# Shaping a Minibinder Against a DinB Family Protein

Our target is a DinB family protein from Paenibacillus, or possibly one domain of it.

Here is its sequence: MRDSYLFGLMLRSRNGIIQKVQTLPEEIRNVVPEGFNNSIHWQLGHLLTVTNHIVFQFAGKESVIPDHYKAFFGPSTKPADWTEEAPAWDTLIEELTRQCKLIEDTFGGKLQEPLTVKENFAKAETVGEILVMNISHESSHSGIINAMIKVLV

And here is our starting design, a helical minibinder of 70 residues: SSEERRRELKAELKEVAEELRIYARMGDVDALEVLIEAYWEIDADLSEEELREAIRIARKKLEEAKRRHQ

In silico complex, binder last:
């Protein structure tokens, strides 16, 4: 698989999510719809936080997001448990955009490089493999965001 | 020792996670999220109490996955 194809798919996926959420009314961004455990605000933070963990940190790179985001957006977190103001919507949008560019700048031409976290949830061995897994994970959440939009708008 | 018990608890959590992987490979999105969390928790500096709670939650999610795929 060509590097440009993989990064192009990643960028298309991320831009599609940003485009569909960035104009949503402020009053629905933090609503937890019936049948869901979280909000679109949380979904954005979750994508950013998990992508940072499994792409940058599995490859032995420094985190590119604030360390405290995990407490708001990591797996098993939810808005109902937040005790402080969550990172702002506009900040997350900017960081999501920047993260995609930074991934390509960091890993372009390096998809065959081994991960430093050898034992991981994906059984991924290379940068390219974990990037594919990350796209799959992001697509699942894009579908959830679509469902949330349909019931809220 | 406390360290030995924590290592044993991490091994138990990993065993539960490996069962969840079966369902994640079937396309179960909820099982995938629990698998990601479990590996994140194994790598973290959790206490014995926190690890026991993580195992309890993971086992509950595994049973839910089993029911979804009966």
């Amino acid at each position: 698989m060509r590097d440009s194809y993989l990064f192009g798919l990643m960028l298309r996926s991320r831009n599609g999510i940003i485009q569909k959420v960035q104009t949503l009314p402020e009053e629905i961004r933090n609503v937890v719809p019936e049948g869901f455990n979280n909000s679109i605000h949380w979904q954005l933070g979750h994508l950013l936080t998990v992508t940072n963990h499994i792409v940058f940190q599995f490859a032995g790179k420094e985190s590119v997001i604030p360390d405290h985001y995990k407490a708001f957006f990591g797996p098993s977190t939810k808005p109902a448990d937040w005790t402080e103001e969550a990172p702002a919507w506009d900040t997350l949008i900017e960081e999501l955009t920047r993260q995609c560019k930074l991934i390509e700048d960091t890993f372009g031409g390096k998809l065959q490089e081994p991960l430093t976290v050898k034992e991981n949830f994906a059984k991924a061995e290379t940068v390219g493999e974990i990037l594919v897994m990350n796209i799959s994970h992001e697509s699942s959440h894009s579908g959830i965001i679509n469902a949330m939009i349909k019931v809220l708008v | 020792s406390s360290e030995e018990r924590r290592r044993e608890l991490k091994a138990e959590l990993k065993e539960v996670a490996e069962e969840l992987r079966i369902y994640a490979r079937m396309g179960d999105v909820d099982a995938l999220e629990v698998l990601i969390e479990a590996y994140w928790e194994i790598d973290a500096d959790l206490s014995e109490e926190e690890l026991r709670e993580a195992i309890r939650i993971a086992r509950k999610k595994l049973e839910e996955a089993k029911r979804r795929h009966q």

The site spans both helices and loops of the target. The helices contribute H46, T49, V50, H53, K70, H137, S140, H141 and I144. The loops supply P75 and S76, along with V117, E119, N120, F121 and K123.

Everything I say about binding comes from a model that predicts structures, so contacts and outcomes alike are computed rather than measured. In each round we compare one change to the binder with the baseline, the best design so far.

## 1. I to E at position 36

We begin in the binder's second helix, where I36 rests against the target's F121 and H137. With glutamate here, the design is predicted to bind worse, so we keep isoleucine. E36 still reaches F121 but loses H137, and the binder's L32 also lets go of F121. Burying a charge among these rings is probably costly.

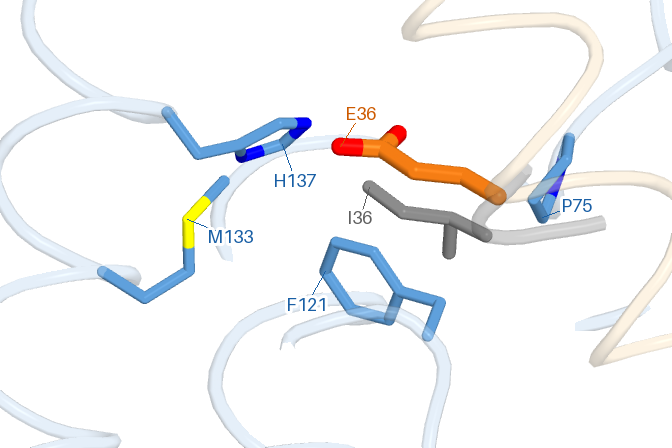
I to E at position 36, with the old side chain gray, the new one orange, and target residues, including F121 and H137, blue. Here and below, any dashes link polar atoms that lie close in one sampled model; the text counts only contacts that most of the models share.

## 2. Y to L at position 39

One turn along, the binder's Y39 lies against N120 and F121 in a target loop. Leucine ranks far lower, and tyrosine stays. The model cannot place this variant with confidence, so I have no new contacts to describe. Perhaps the loop needs a broad aromatic surface to settle on.

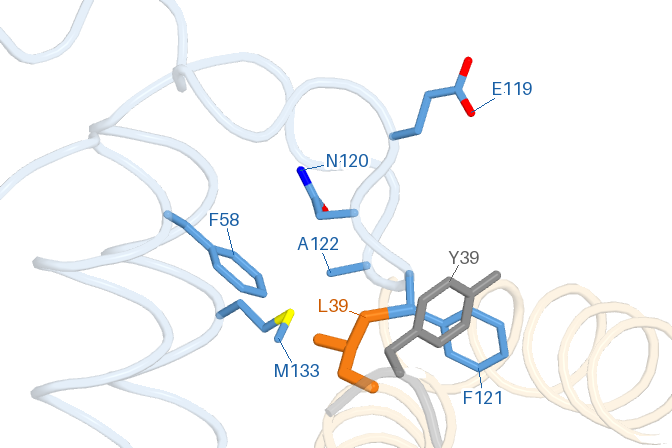
Y to L at position 39, near the target's E119, N120 and F121.

## 3. E to D at position 33

E33, also in the second helix, hydrogen bonds to the target's H46, H137 and H141. Shortening it to aspartate is computed to be favorable, and this becomes our baseline. The same bonds remain, while the binder's V29 now meets target H141 and its L32 meets target H137. The shorter side chain plausibly draws the helix closer.

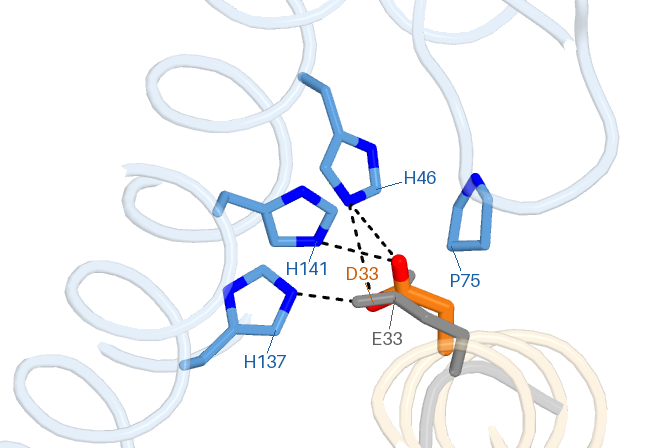
E to D at position 33, with the target's H46, H137 and H141.

## 4. L to A at position 35

On the same helix, L35 leans on the target's F121. Cut it back to alanine and the design is less likely to bind, by the model. A35 only grazes the ring. The binder's R21 picks up F121 and its Y39 hydrogen bonds to target K123, but these apparently cannot replace the lost hydrophobic bulk. Leucine stays.

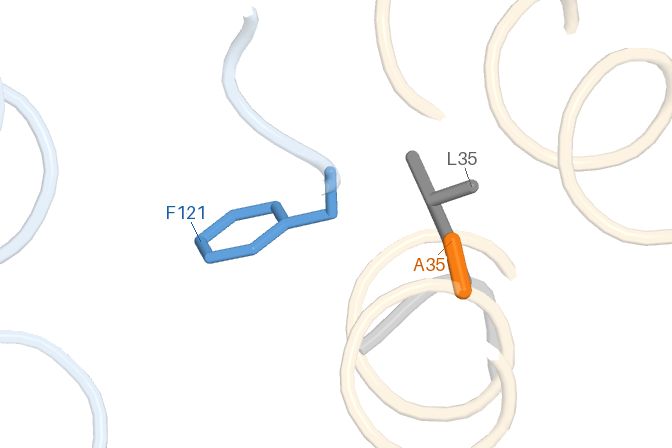
L to A at position 35, beside the target's F121.

## 5. D to N at position 45

Now we move to a binder loop, where D45 makes no lasting contact with the target. Asparagine is predicted to be harmless, but brings no gain and is not carried forward. It finds no partner on the target either, which may be why removing the charge matters so little.

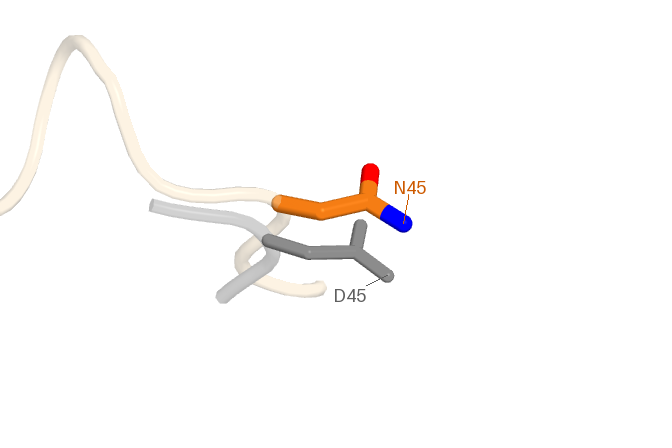
D to N at position 45, with no target residue close enough to draw.

## 6. E to L at position 18

In the binder's first helix, E18 forms a salt bridge with the target's K123. The leucine variant ranks lower, so glutamate remains. L18 has no steady hold on the target, and the simplest reading is that we have given up a useful charge pair for nothing.

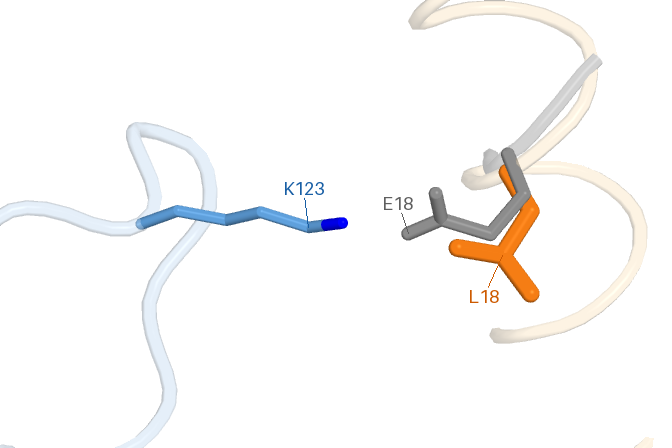
E to L at position 18, near the target's K123.

## 7. K to R at position 14

One turn earlier, the binder's K14 pairs with the negative charge of target E119. With arginine, predicted binding is about the same, and the baseline stands. R14 makes the same salt bridge, suggesting that either positive side chain can do this job.

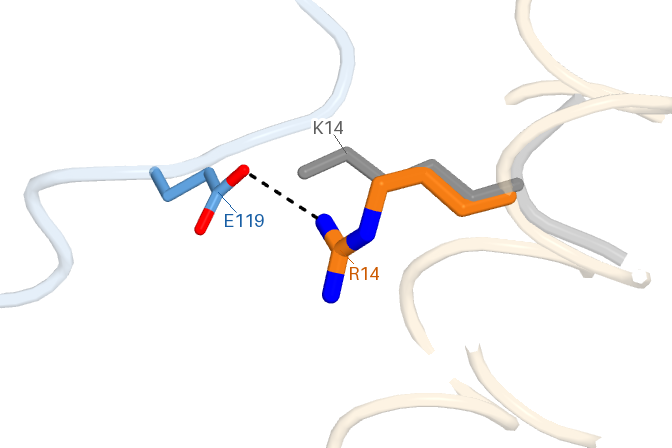
K to R at position 14, near the target's E119.

## 8. D to N at position 43

At the far end of the second helix, D43 just brushes the target's V117 and E119. The change to asparagine is predicted to be helpful, and we carry it forward alongside D33. N43 hydrogen bonds to the backbone of E119, and the binder's Y39 now touches that residue too. An amide can donate a hydrogen bond where a carboxylate cannot, and removing a negative charge near a glutamate probably helps as well.

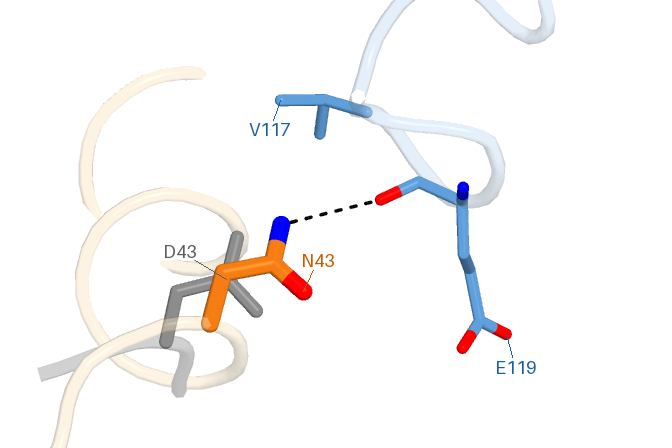
D to N at position 43, with the target's V117 and E119.

## 9. E to D at position 41

Nearby on that helix, E41 has no stable contact with the target. With aspartate, the design is predicted to bind better, so D41 joins the baseline. Yet the new residue has no stable contact either. The contacts simply do not explain this result.

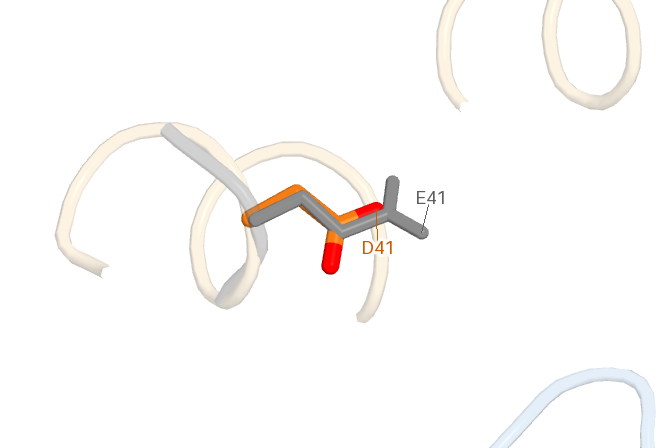
E to D at position 41, with no target residue close enough to draw.

## 10. D to E at position 33

What if we put glutamate back where the binder's D33 bonds to the target's H46, H137 and H141? The design ranks far lower, and we keep aspartate. E33 makes the same hydrogen bonds, but the binder's V29 loses target H141 and I144, and its L32 loses target H137. The extra length seems to hold the neighbors off the surface, mirroring round 3.

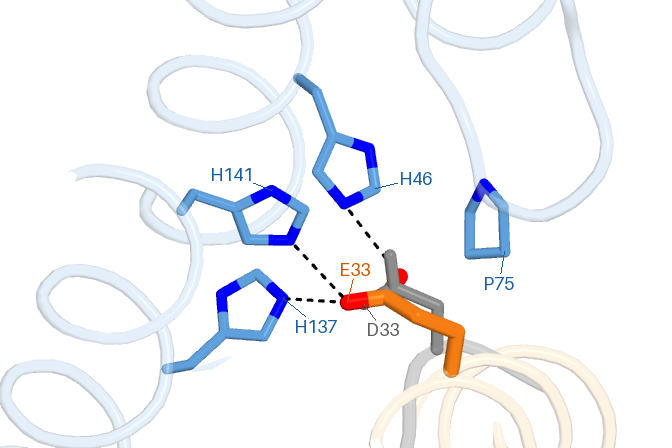
D to E at position 33, with the target's H46, H137 and H141.

## 11. L to F at position 35

In the current baseline, L35 makes only glancing contact with the target's F121. Phenylalanine here is computed to be strongly unfavorable, and we set it aside. F35 does pack against F121, but the binder's L32 loses that ring and its Y39 loses target E119. I suspect crowding. Taken with the alanine result, this suggests a space suited to a medium-sized side chain.

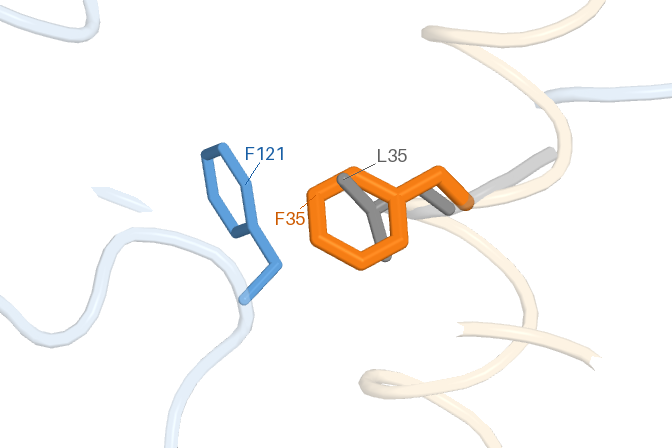
L to F at position 35, beside the target's F121.

## 12. V to I at position 29

Near the start of the second helix, V29 nestles against the target's S140, H141 and I144. Isoleucine makes the design less likely to bind, by the model, so valine stays. I29 touches the same residues, leaving the cause unclear, though its extra carbon may be too much for a snug fit.

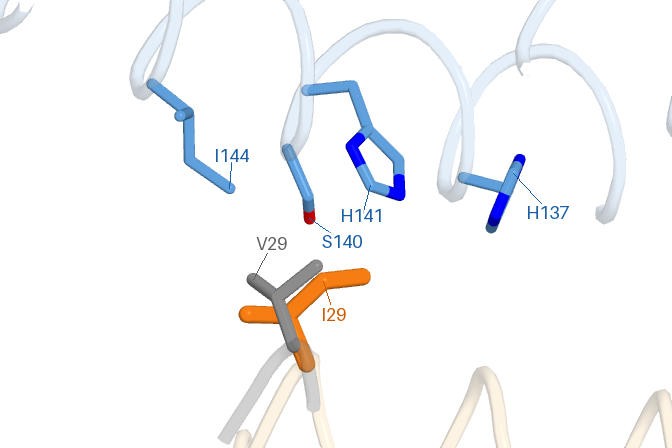
V to I at position 29, with the target's S140, H141 and I144.

## 13. E to F at position 37

Midway along that helix, E37 rests on the target's P75 and hydrogen bonds to its S76. Phenylalanine ranks about the same and is not adopted. Its ring contacts the target's V50, K70, G74 and P75, and the binder's D30 gains a hydrogen bond to target N37. However, the S76 bond goes, the binder's W40 leaves P75, and its E18 loses the salt bridge to target K123. Gains and losses appear to cancel.

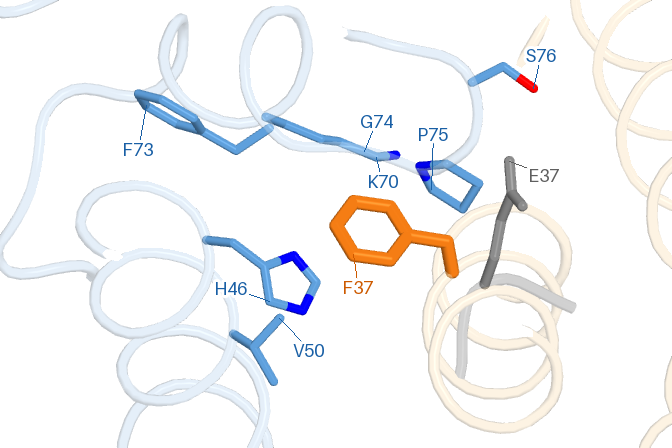
E to F at position 37, among the target's V50, K70, G74, P75 and S76.

## 14. D to P at position 33

We return to the binder's D33 and its hydrogen bonds to the target's histidine cluster. The proline variant is predicted to bind far worse, so aspartate remains. P33 merely skims target P75, the histidine bonds vanish, and the binder's V29 loses its packing. A new salt bridge from binder D41 to target K70 does not make up for this. Proline lacks the carboxylate and may also distort the helix.

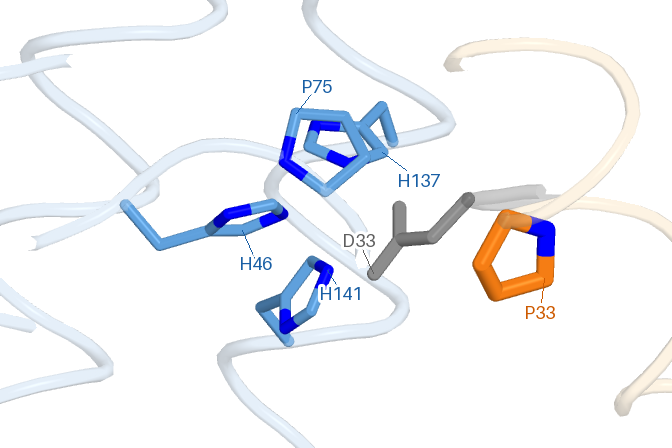
D to P at position 33, with the target's H46, P75, H137 and H141.

## 15. K to R at position 60

Over in the binder's third helix, K60 has no regular partner on the target. Arginine is computed to be neutral, and we keep lysine. R60 has no such partner either, so this looks like a conservative swap outside the interface.

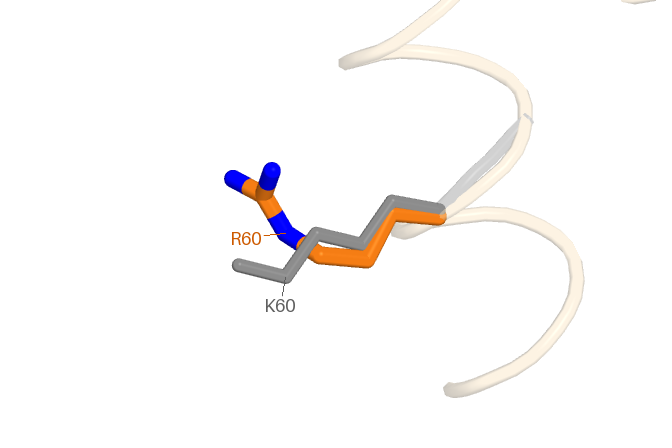
K to R at position 60, with no target residue close enough to draw.

## 16. K to M at position 14

Back in the first helix, K14 has its salt bridge to the target's E119. With methionine, the design is about as likely to bind, by the model, and the baseline is unchanged. M14 lies against E119 without pairing charges. Either that packing compensates, or the salt bridge contributes little.

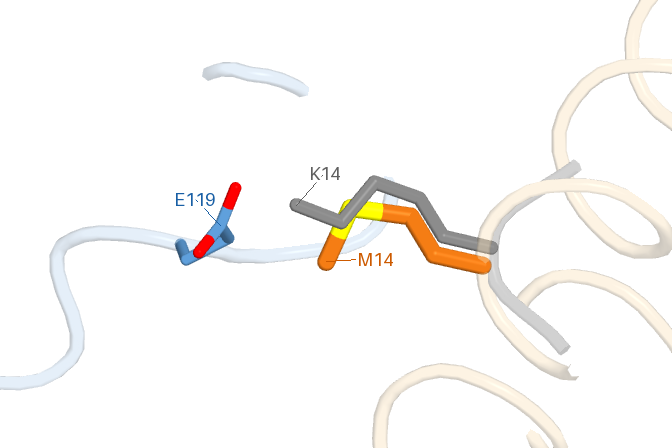
K to M at position 14, near the target's E119.

## What this target wants

Our best design is the one from round 9, which ranks far higher than the start. It carries E to D at position 33, E to D at position 41 and D to N at position 43.

Here is its sequence: SSEERRRELKAELKEVAEELRIYARMGDVDALDVLIEAYWDINADLSEEELREAIRIARKKLEEAKRRHQ

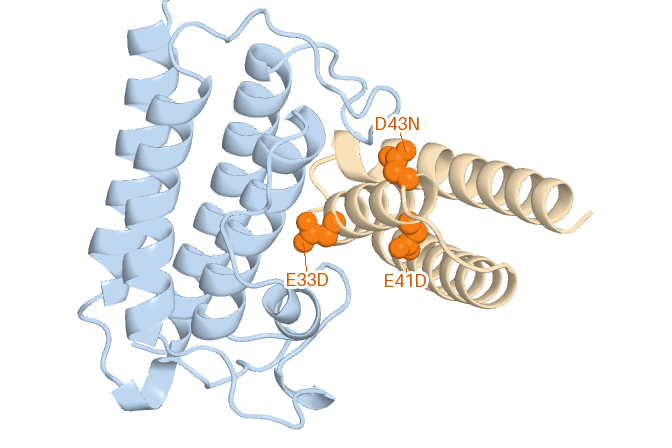
The whole final complex, with the target pale blue, the binder pale orange, and side chains that differ from the start as orange spheres.

So what should you take away? The predictions favor an interface carried by the binder's second helix. They prefer a short acid, D33, against the target's H46, H137 and H141, with a compact V29 beside it on target S140, H141 and I144.

Around the target's F121, they favor hydrophobic packing from the binder: I36, a medium-sized L35 and an aromatic Y39. The binder's L32 joins this patch, and its W40 covers target H53, K70 and P75, though no round tests either.

At the edges, the model prefers a neutral hydrogen bond donor at binder position 43 for the backbone of target E119, and an acid at position 18 for target K123. It also favors the binder's D41, for no evident reason, while positions 14, 37, 45 and 60 tolerate the changes we try.

Finally, the predictions argue against a longer acid or proline at binder position 33, a negative charge at 36, leucine in place of the ring at 39, extra bulk at 29, and a much smaller or larger residue at 35.